# An antibody Fv against a sunflower SUMO-like domain

The surface covered by this antibody centred on a helix and the loop following it, where lysines and arginines surrounded a few aliphatic side chains and an aspartate. It belonged to a putative rad60/SUMO-like, ubiquitin-related domain protein from Helianthus annuus.

Target sequence: MDNKISESGDSIKVIVKDQHDVKMYFMMKKDVPVKKLLLDYCRRQRLVFREVNFLLNGSRFQPHLTPNELEMETGDEFEAMSPVLGGAGA

Starting Fv: VH: QVQLVQSGAEVKKPGASVKVSCKASGYSITDHVYHWVRQAPGQGLEWIGEFLPYFIGINYNEKFKSKATMTVDTSTNTAYMELSSLRSEDTAVYYCASGDLEESLVDMEYWGQGTLVTVSS VL: DIQMTQSPSSLSASVGDRVTITCSASSSVRYLYWYQQKPGKAPKLLIYDASKLQSGVPSRFSGSGSGTDYTFTISSLQPEDIATYYCQQSSPNYKTFGQGTKVEIK

A model of the two together, with the target as the first chain:
């Protein structure tokens, strides 16, 4: 089996979108922690992972969990939410 | 201690293929982003592409998209790059490089020693 | 693609001299890096995020700039600084190196 895995039982296609509804699409393995995908998203977008709040289909989740553990399917969405820094001191 | 050790020099004829290996030690290959960079004799550095071991972040420089294939074997902690349909202009030193995925602002921190691929008739 | 142009392509200076290399981009750059490559060796990262010094790199190396124009400086050139220096930009999906600047001692 030399073919690249795409939408088989081993992987899923997921979406990460920002607060402006700009979407990026990722193919990831279902046995890999979702944190790895989110770290790559942050690397590409010049974001610091700890400063971004991520939601999965609008809900909180634990980033160390895998798509299998989170029961994710192709088409599921992460939303990247930047923290609000206005008005408050440091 | 983080170290990247590449396979030895190769001499190939035009039309052949070559597979360069890059073995990581001191960390798990799945914790880094991998890059391949080439340098033709007397020339500058040219980025070939980047690869994440989970196949979620494969990006090729468009120039190399049909030339290079990047893969990984997590059981041996080794990254690979295969170059197909070699031509004389593919003669170069090929470097692997990596960066810790947790360090979003630092990308190519660690470098292998380079692998010379010579393509001649 | 973003083109990266370094100036000068080569230079010759005395030990103790201040050396300046510039890197110009064809459009605004998000991430900018500087590398040192000594003859026969792999590149070594010196500067990331335009101005931040990588751990273990001597303080005589520095970087500055933003947008399309970046500067790399060696405040007091040492014999061990003979090398070729490269700037490199990172976009979300691709990376481009400058053509390099060869630094020699007079």
């Amino acid at each position: 089996m030399d073919n690249k895995i795409s939408e088989s039982g081993d992987s899923i296609k997921v979406i990460v979108k920002d607060q402006h509804d700009v979407k990026m699409y990722f193919m990831m393995k279902k046995d890999v922690p979702v944190k790895k995908l989110l770290l790559d998203y942050c690397r590409r977008q010049r974001l610091v992972f700890r400063e971004v709040n991520f939601l999965l289909n609008g809900s909180r989740f634990q980033p160390h969990l895998t798509p299998n553990e989170l029961e994710m399917e192709t088409g599921d969405e992460f939303e990247a939410m930047s923290p609000v820094l206005g008005g408050a001191g440091a | 201690q983080v170290q990247l050790v590449q396979s030895g020099a190769e001499v190939k004829k035009p039309g052949a293929s070559v597979k360069v290996s890059c073995k990581a030690s001191g960390y798990s290959i799945t914790d880094h982003v991998y890059h391949w960079v080439r340098q033709a004799p007397g020339q500058g550095l040219e980025w070939i592409g980047e690869f994440l071991p989970y196949f979620i972040g494969i990006n090729y420089n468009e120039k190399f998209k049909s030339k290079a294939t990047m893969t990984v074997d997590t059981s041996t902690n080794t990254a690979y790059m295969e170059l197909s349909s070699l031509r004389s202009e593919d003669t170069a030193v090929y470097y692997c490089a990596s960066g810790d995925l947790e360090e979003s602002l630092v990308d190519m921190e660690y470098w292998g020693q380079g692998t010379l691929v010579t393509v001649s008739s | 693609d973003i083109q990266m142009t370094q100036s000068p392509s080569s230079l010759s200076a005395s030990v103790g001299d201040r050396v300046t290399i510039t890197c110009s981009a064809s459009s605004s750059v998000r991430y900018l890096y500087w590398y040192q490559q000594k003859p026969g060796k792999a590149p070594k990262l010196l500067i990331y995020d335009a101005s931040k010094l990588q751990s273990g790199v001597p303080s005589r190396f520095s970087g500055s700039g933003s947008g399309t124009d970046y500067t790399f400086t060696i405040s007091s050139l040492q014999p061990e600084d003979i090398a070729t220096y490269y700037c490199q930009q990172s976009s979300p999906n691709y990376k481009t190196f400058g053509q390099g600047t060869k630094v020699e001692i007079k």

All structures were modelled, so every effect on binding is a prediction rather than a measurement. Numbering is sequential along each chain. Antibody residues are marked VH or VL, and unmarked residues belong to the target. Each mutant was made from the working design, the best one up to that point, and compared with it.

1. The first mutant combined VH Tyr54 to Lys, VH Leu101 to Trp and VL Tyr31 to Ser. The original residues had touched, respectively, Val32; Lys36, Leu39 and Asp40; and Arg46. The mutations were predicted to render the Fv far less potent at binding. No reliable binding mode emerged, and no single mutation could be blamed.

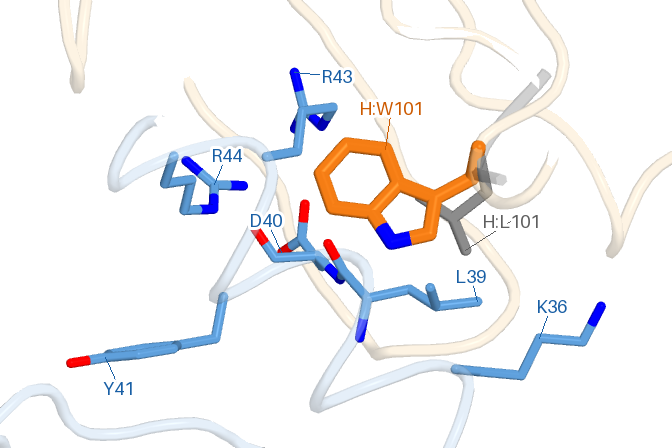
VH Leu101 to Trp, overlaid on the working design's pose near Lys36, Leu39 and Asp40, with the old side chain gray, the new orange and target residues blue. The close-ups each come from a single predicted structure, whose polar contacts are dashed; the text follows the consensus of the predictions, so the two can differ.

2. VL Tyr31, which lay against Arg46 and hydrogen-bonded to its backbone, was changed to Trp. Due to this mutation, the modelled interaction was undermined. Tryptophan still touched Arg46 but bonded to the backbone of Arg43 instead, suggesting that the larger ring fitted awkwardly.

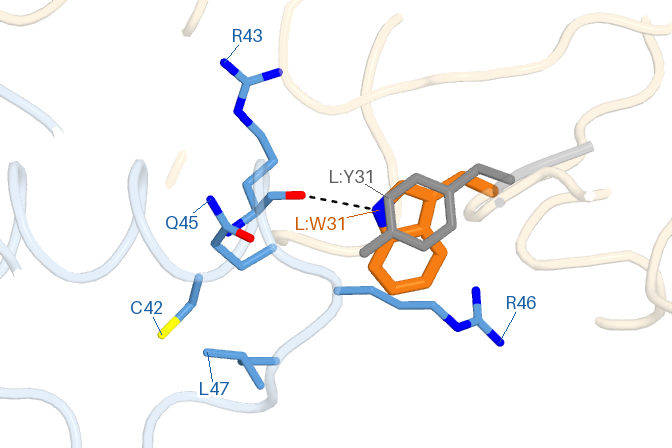
VL Tyr31 to Trp, beside Arg43 and Arg46.

3. VH Val33 to Ala, VH Leu52 to Asp, VH Ile56 to Leu and VH Leu105 to Phe came together. The first two positions had touched Arg43 and Asp40, the third Lys36 and Leu37, and the last had grazed Arg46. With these swapped in, the Fv ended up a far weaker predicted binder. Its placement was uncertain, though a carboxylate near Asp40 was a plausible liability.

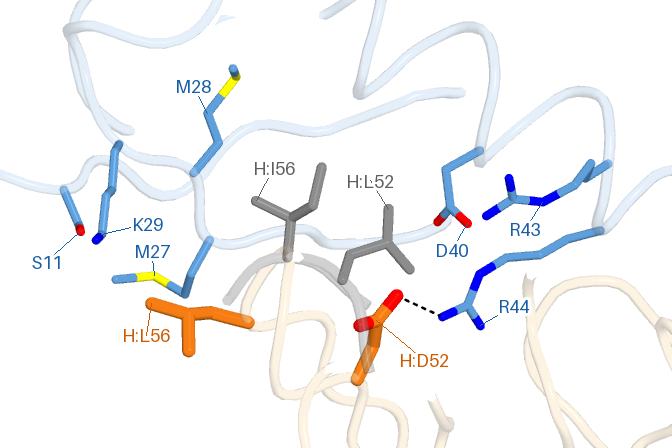
VH Ile56 to Leu and VH Leu52 to Asp, with Met27, Lys29 and Asp40.

4. VH Leu105 to Ile, VL Tyr31 to Asn and VL Asp49 to Ser altered three neighbours of Arg46, the last its salt-bridge partner. If these mutations were made, binding would be expected to suffer. The Fv shifted, VH Phe51 met Ile5, and of the three new residues only the asparagine touched Arg46. Losing polar bonds to that arginine may have contributed.

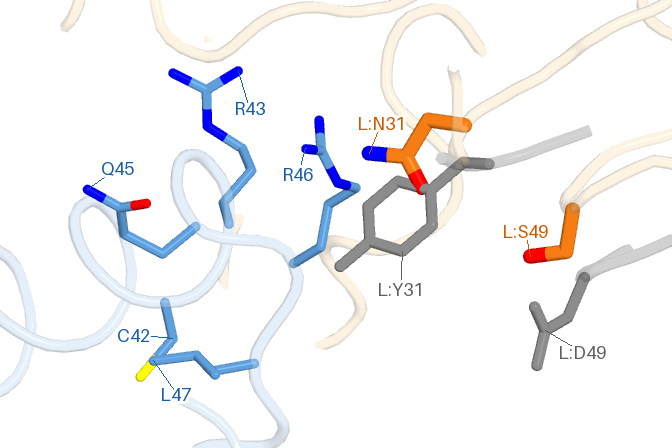
VL Tyr31 to Asn and VL Asp49 to Ser, around Arg46.

5. VH Val33 to Thr, VH Tyr54 to Asn and VH Leu105 to Arg replaced residues touching Arg43, Val32 and, marginally, Arg46. VL Ser91 to Asn replaced one without a stable contact. Versus the working design, this was predicted to be much the weaker binder. Without a dependable structure, the cause remained open.

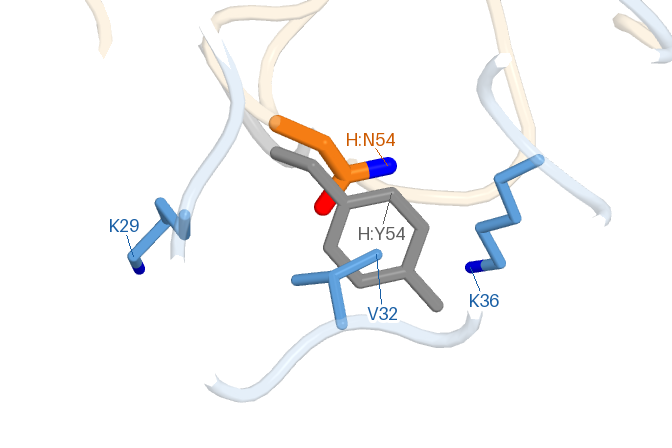
VH Tyr54 to Asn, near Lys29, Val32 and Lys36.

6. VH Tyr54 to Asn was combined with VH Ile58 to Arg, VL Arg30 to Lys and VL Pro92 to Tyr. The old tyrosine had touched Val32 and the isoleucine nothing consistently, while the VL pair had hydrogen-bonded along Arg44, Gln45 and Arg46. The set was computed to make the Fv less potent at binding. The complex was too uncertain to explain why.

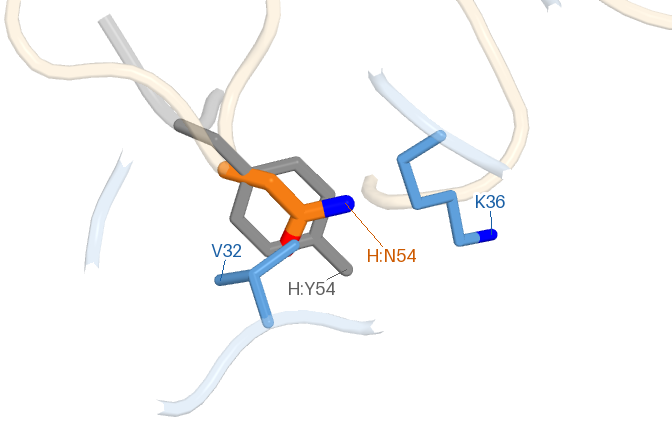
VH Tyr54 to Asn, beside Val32 and Lys36.

7. VH Leu52 to Asp was tested alone, at the CDR-H2 position resting on Asp40. Owing to this mutation, the predicted interaction was severely undermined. No convincing pose was found. Exchanging a nonpolar contact for a negative charge beside another probably brought both repulsion and a desolvation cost.

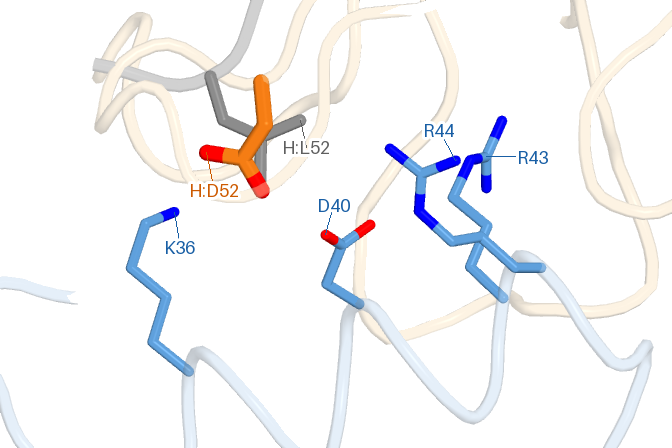
VH Leu52 to Asp, with Asp40, Arg43 and Arg44.

8. VH Ile56 to Thr, VL Arg30 to Tyr and VL Pro92 to Glu changed the partners of Lys36 and Leu37, of Gln45 and Arg46, and of Arg44, respectively. With these in place, the Fv came out a weaker binder in the prediction. It could not be positioned reliably, leaving each mutation's share unknown.

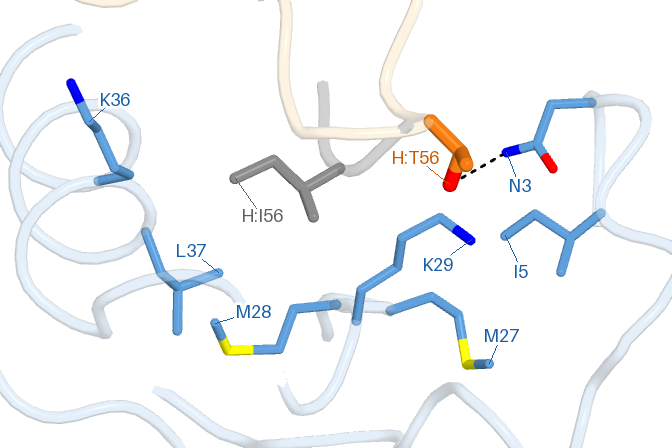
VH Ile56 to Thr, near Met27, Lys36 and Leu37.

9. VH Glu102 in CDR-H3, which formed a salt bridge with Lys35 and leaned on Leu39, was changed to Val. Were this mutation made, binding would be expected to be compromised. The new contacts were unresolved, but short, uncharged valine presumably lacked glutamate's reach and its attraction to a basic surface.

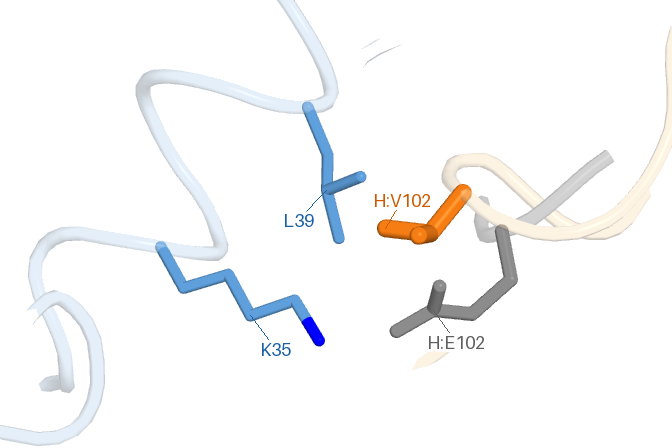
VH Glu102 to Val, overlaid on the working design's pose beside Lys35 and Leu39.

10. This mutant carried VH His35 to Lys, VL Tyr31 to Trp and VL Asn93 to Glu. The histidine had brushed Arg43, and the others had hydrogen-bonded to the Arg46 backbone and to Arg44. Against the working design, it was the weaker predicted binder. Tryptophan still lay against Arg46, but both hydrogen bonds disappeared, as did the salt bridge from VH Asp107 to Arg43. The thinner polar network probably mattered.

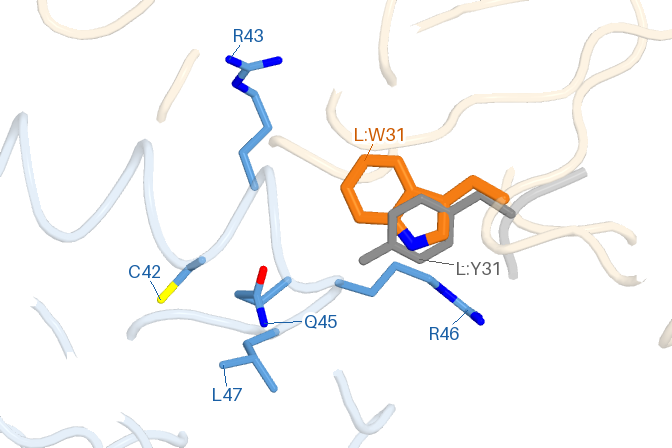
VL Tyr31 to Trp, with Arg43, Gln45 and Arg46.

11. VH Glu50 to Tyr removed a CDR-H2 carboxylate that paired with both Arg43 and Arg44. The mutation was predicted to leave the Fv far less potent at binding. No trustworthy arrangement resulted. A bulky, neutral ring apparently could not replace a charge shared between two arginines.

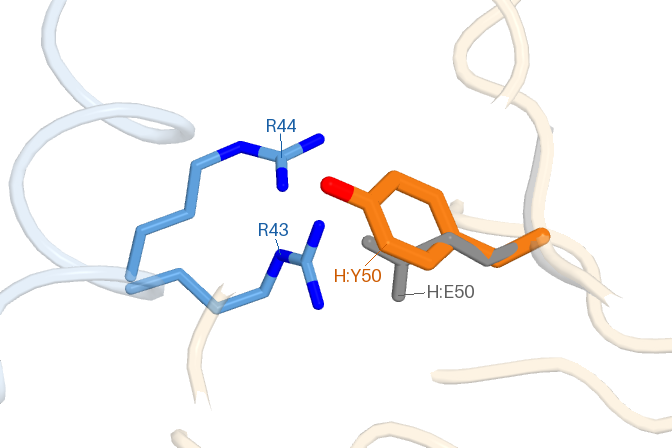
VH Glu50 to Tyr, overlaid on the working design's pose beside Arg43 and Arg44.

12. VH Leu101, seated against Lys36, Leu39 and Asp40 on the helix, became Asp. Because of this mutation, the computed interaction was greatly weakened. The binding mode was left undefined. Lost nonpolar packing and repulsion from Asp40 likely outweighed any attraction to Lys36.

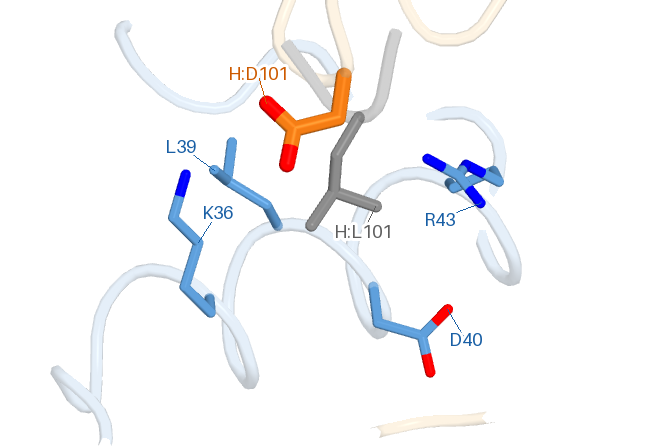
VH Leu101 to Asp, among Lys36, Leu39 and Asp40.

13. VL Tyr31 to Ser, now alone, removed the CDR-L1 ring that lay on Arg46. With serine swapped in, the Fv ended up a stronger predicted binder and became the working design. Serine still touched Arg46 and hydrogen-bonded to its side chain instead of its backbone, while VH Ser104 gained contact with Cys42. A small residue may have let the neighbouring loops settle closer.

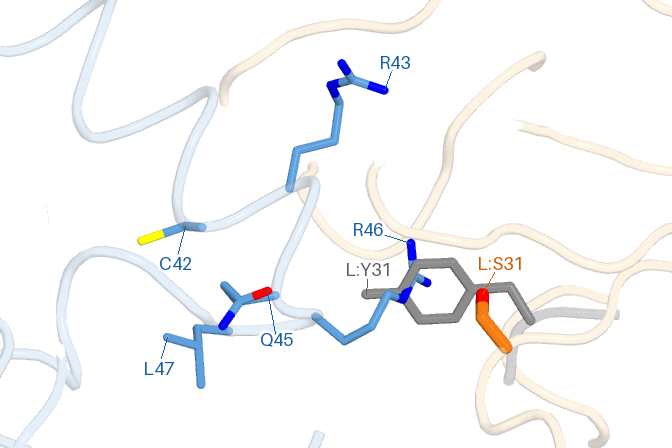
VL Tyr31 to Ser, with Cys42 and Arg46.

14. VH Val33 to Tyr and VH Leu105 to Pro replaced residues resting on Arg43 and Arg46. Alongside them, VH Phe55 to Tyr and VH Ile58 to Ser altered faint contacts with Met27 and Met28, and with Asp2. If all four were made, predicted binding would be badly compromised. The Fv shifted, and CDR-H2 gained hydrogen bonds to Asp2, Asn3, Lys36 and Leu37. However, VH Glu102 lost its bridge to Lys35 and VH Ser104 left Cys42 and Arg43, suggesting that the gains could not repay a loosened CDR-H3.

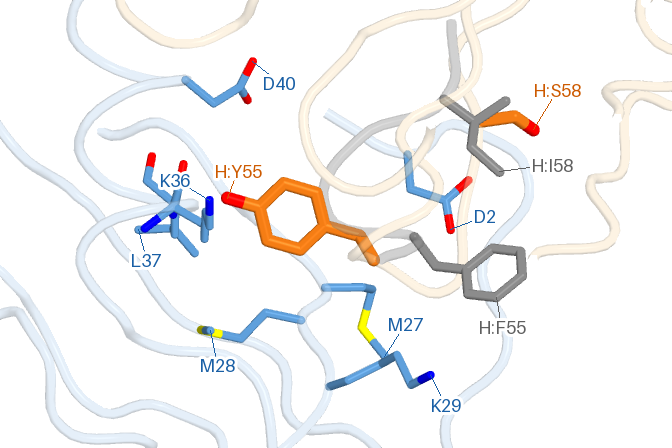
VH Phe55 to Tyr and VH Ile58 to Ser, with Asp2, Met27, Met28 and Leu37.

15. VH Tyr54 to Ile accompanied VL Arg30 to Lys, VL Tyr33 to Phe and VL Lys95 to Tyr. The first position touched Val32, the middle two had no stable contacts at this stage, and the last held a positive charge near Arg43. Versus the working design, this was the stronger predicted binder, and all four were kept. VH Ile54 touched Val32 and Lys36, VL Lys30 bonded to Gln45, and VL Tyr95 bonded to Arg43. Arg46 lost its hydrogen bond to VL Ser31 but gained VL Phe33, VL Ser90 and VH Asp107 as partners. Relief of charge repulsion plausibly helped, although no mutation was isolated.

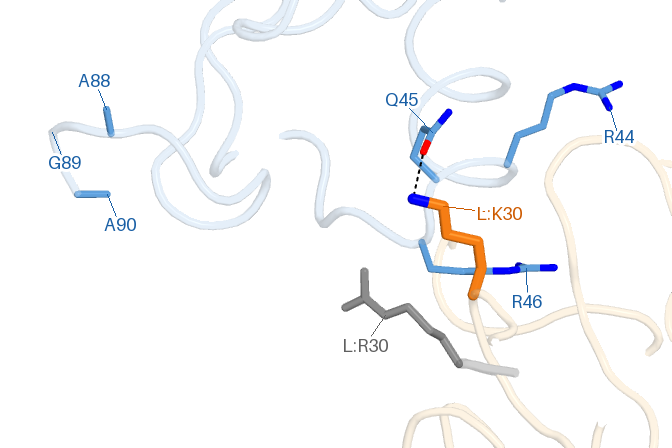
VL Arg30 to Lys, beside Arg44, Gln45 and Arg46.

16. VH Ile29 to Phe and VH Pro53 to Asp changed residues without persistent contacts, and VH Leu101 to Ile changed the one against Lys36, Leu39 and Asp40. Together they were predicted to render the Fv more potent at binding, and were carried forward. VH Asp53 formed a salt bridge with Lys29, VH Ile101 retained Lys36 and Leu39, and VH Phe29 found no partner. VH Ile54 added a backbone hydrogen bond with Lys29 and VH Phe55 reached Phe26. This fuller engagement of the strand perhaps offset the lost bridge between VH Glu102 and Lys35.

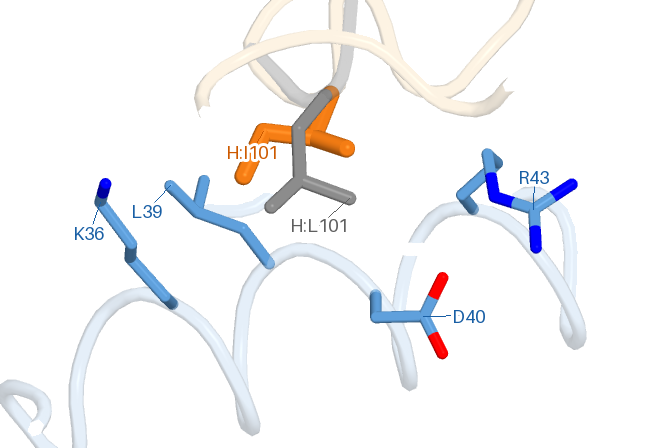
VH Leu101 to Ile, with Lys36, Leu39 and Asp40.

17. VH Leu52 to Phe, VH Asp53 to Tyr, VH Ser104 to Asp and VL Ser90 to Tyr altered the respective partners of Asp40; Lys29; Cys42, Arg43, Arg46 and Leu47; and Arg46. Under these mutations, predicted binding was essentially undisturbed, and the working design stayed as it was. VH Asp104 paired with Arg50, VH Glu102 regained Lys35, and all three rings found contacts. Salt bridges to Lys29 and from VH Asp107 to Arg43 vanished, so gains and losses may have cancelled.

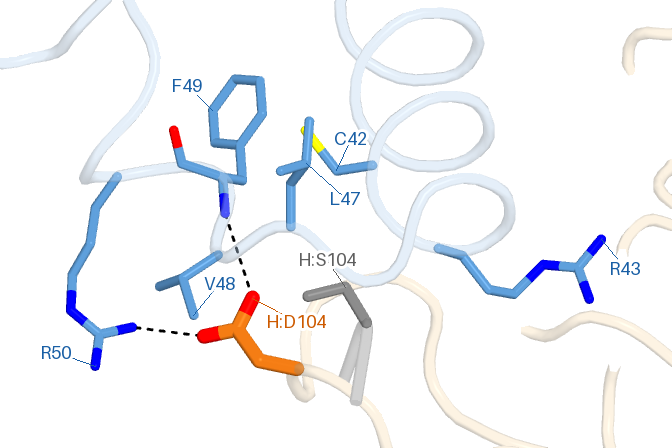
VH Ser104 to Asp, near Val48 and Arg50.

The best design was mutant 16, which accumulated the mutations of mutants 13, 15 and 16 and was predicted to bind far better than the starting Fv, through a confidently modelled interface.

Final Fv: VH: QVQLVQSGAEVKKPGASVKVSCKASGYSFTDHVYHWVRQAPGQGLEWIGEFLDIFIGINYNEKFKSKATMTVDTSTNTAYMELSSLRSEDTAVYYCASGDIEESLVDMEYWGQGTLVTVSS VL: DIQMTQSPSSLSASVGDRVTITCSASSSVKSLFWYQQKPGKAPKLLIYDASKLQSGVPSRFSGSGSGTDYTFTISSLQPEDIATYYCQQSSPNYYTFGQGTKVEIK

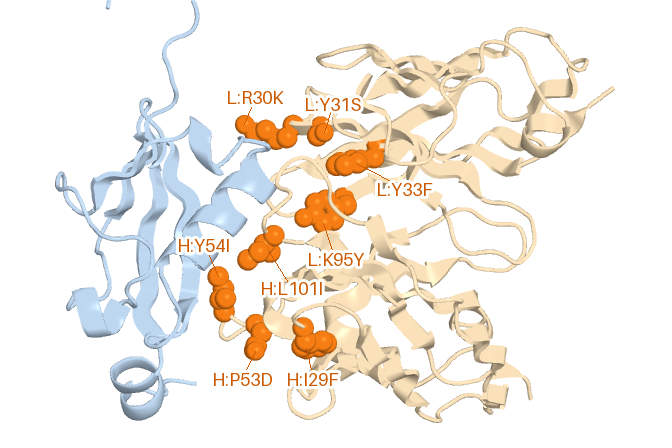
The final complex, with the target pale blue, the Fv pale orange and side chains differing from the start as orange spheres.

The predictions favored acidic and hydrogen-bonding partners for the target's arginines: VH Glu50 for Arg43 and Arg44, VH Asp107 for Arg43 and Arg46, and neutral polar support from VL Ser90, VL Asn93 and VL Tyr95. Beside Arg46, serine suited VL position 31 better than an aromatic ring. Along the helix, they favored nonpolar side chains at VH positions 52 and 101, and glutamate over valine at VH position 102. VH Asp53, VH Ile54, VH Phe55 and VH Ile56 extended the interface onto the strand, although the mutations there, like VL Lys95 to Tyr, were supported only in combination. The changes to avoid were removing the carboxylate of VH Glu50, adding bulk at VL position 31, and placing an acid against Asp40, however basic the surrounding surface.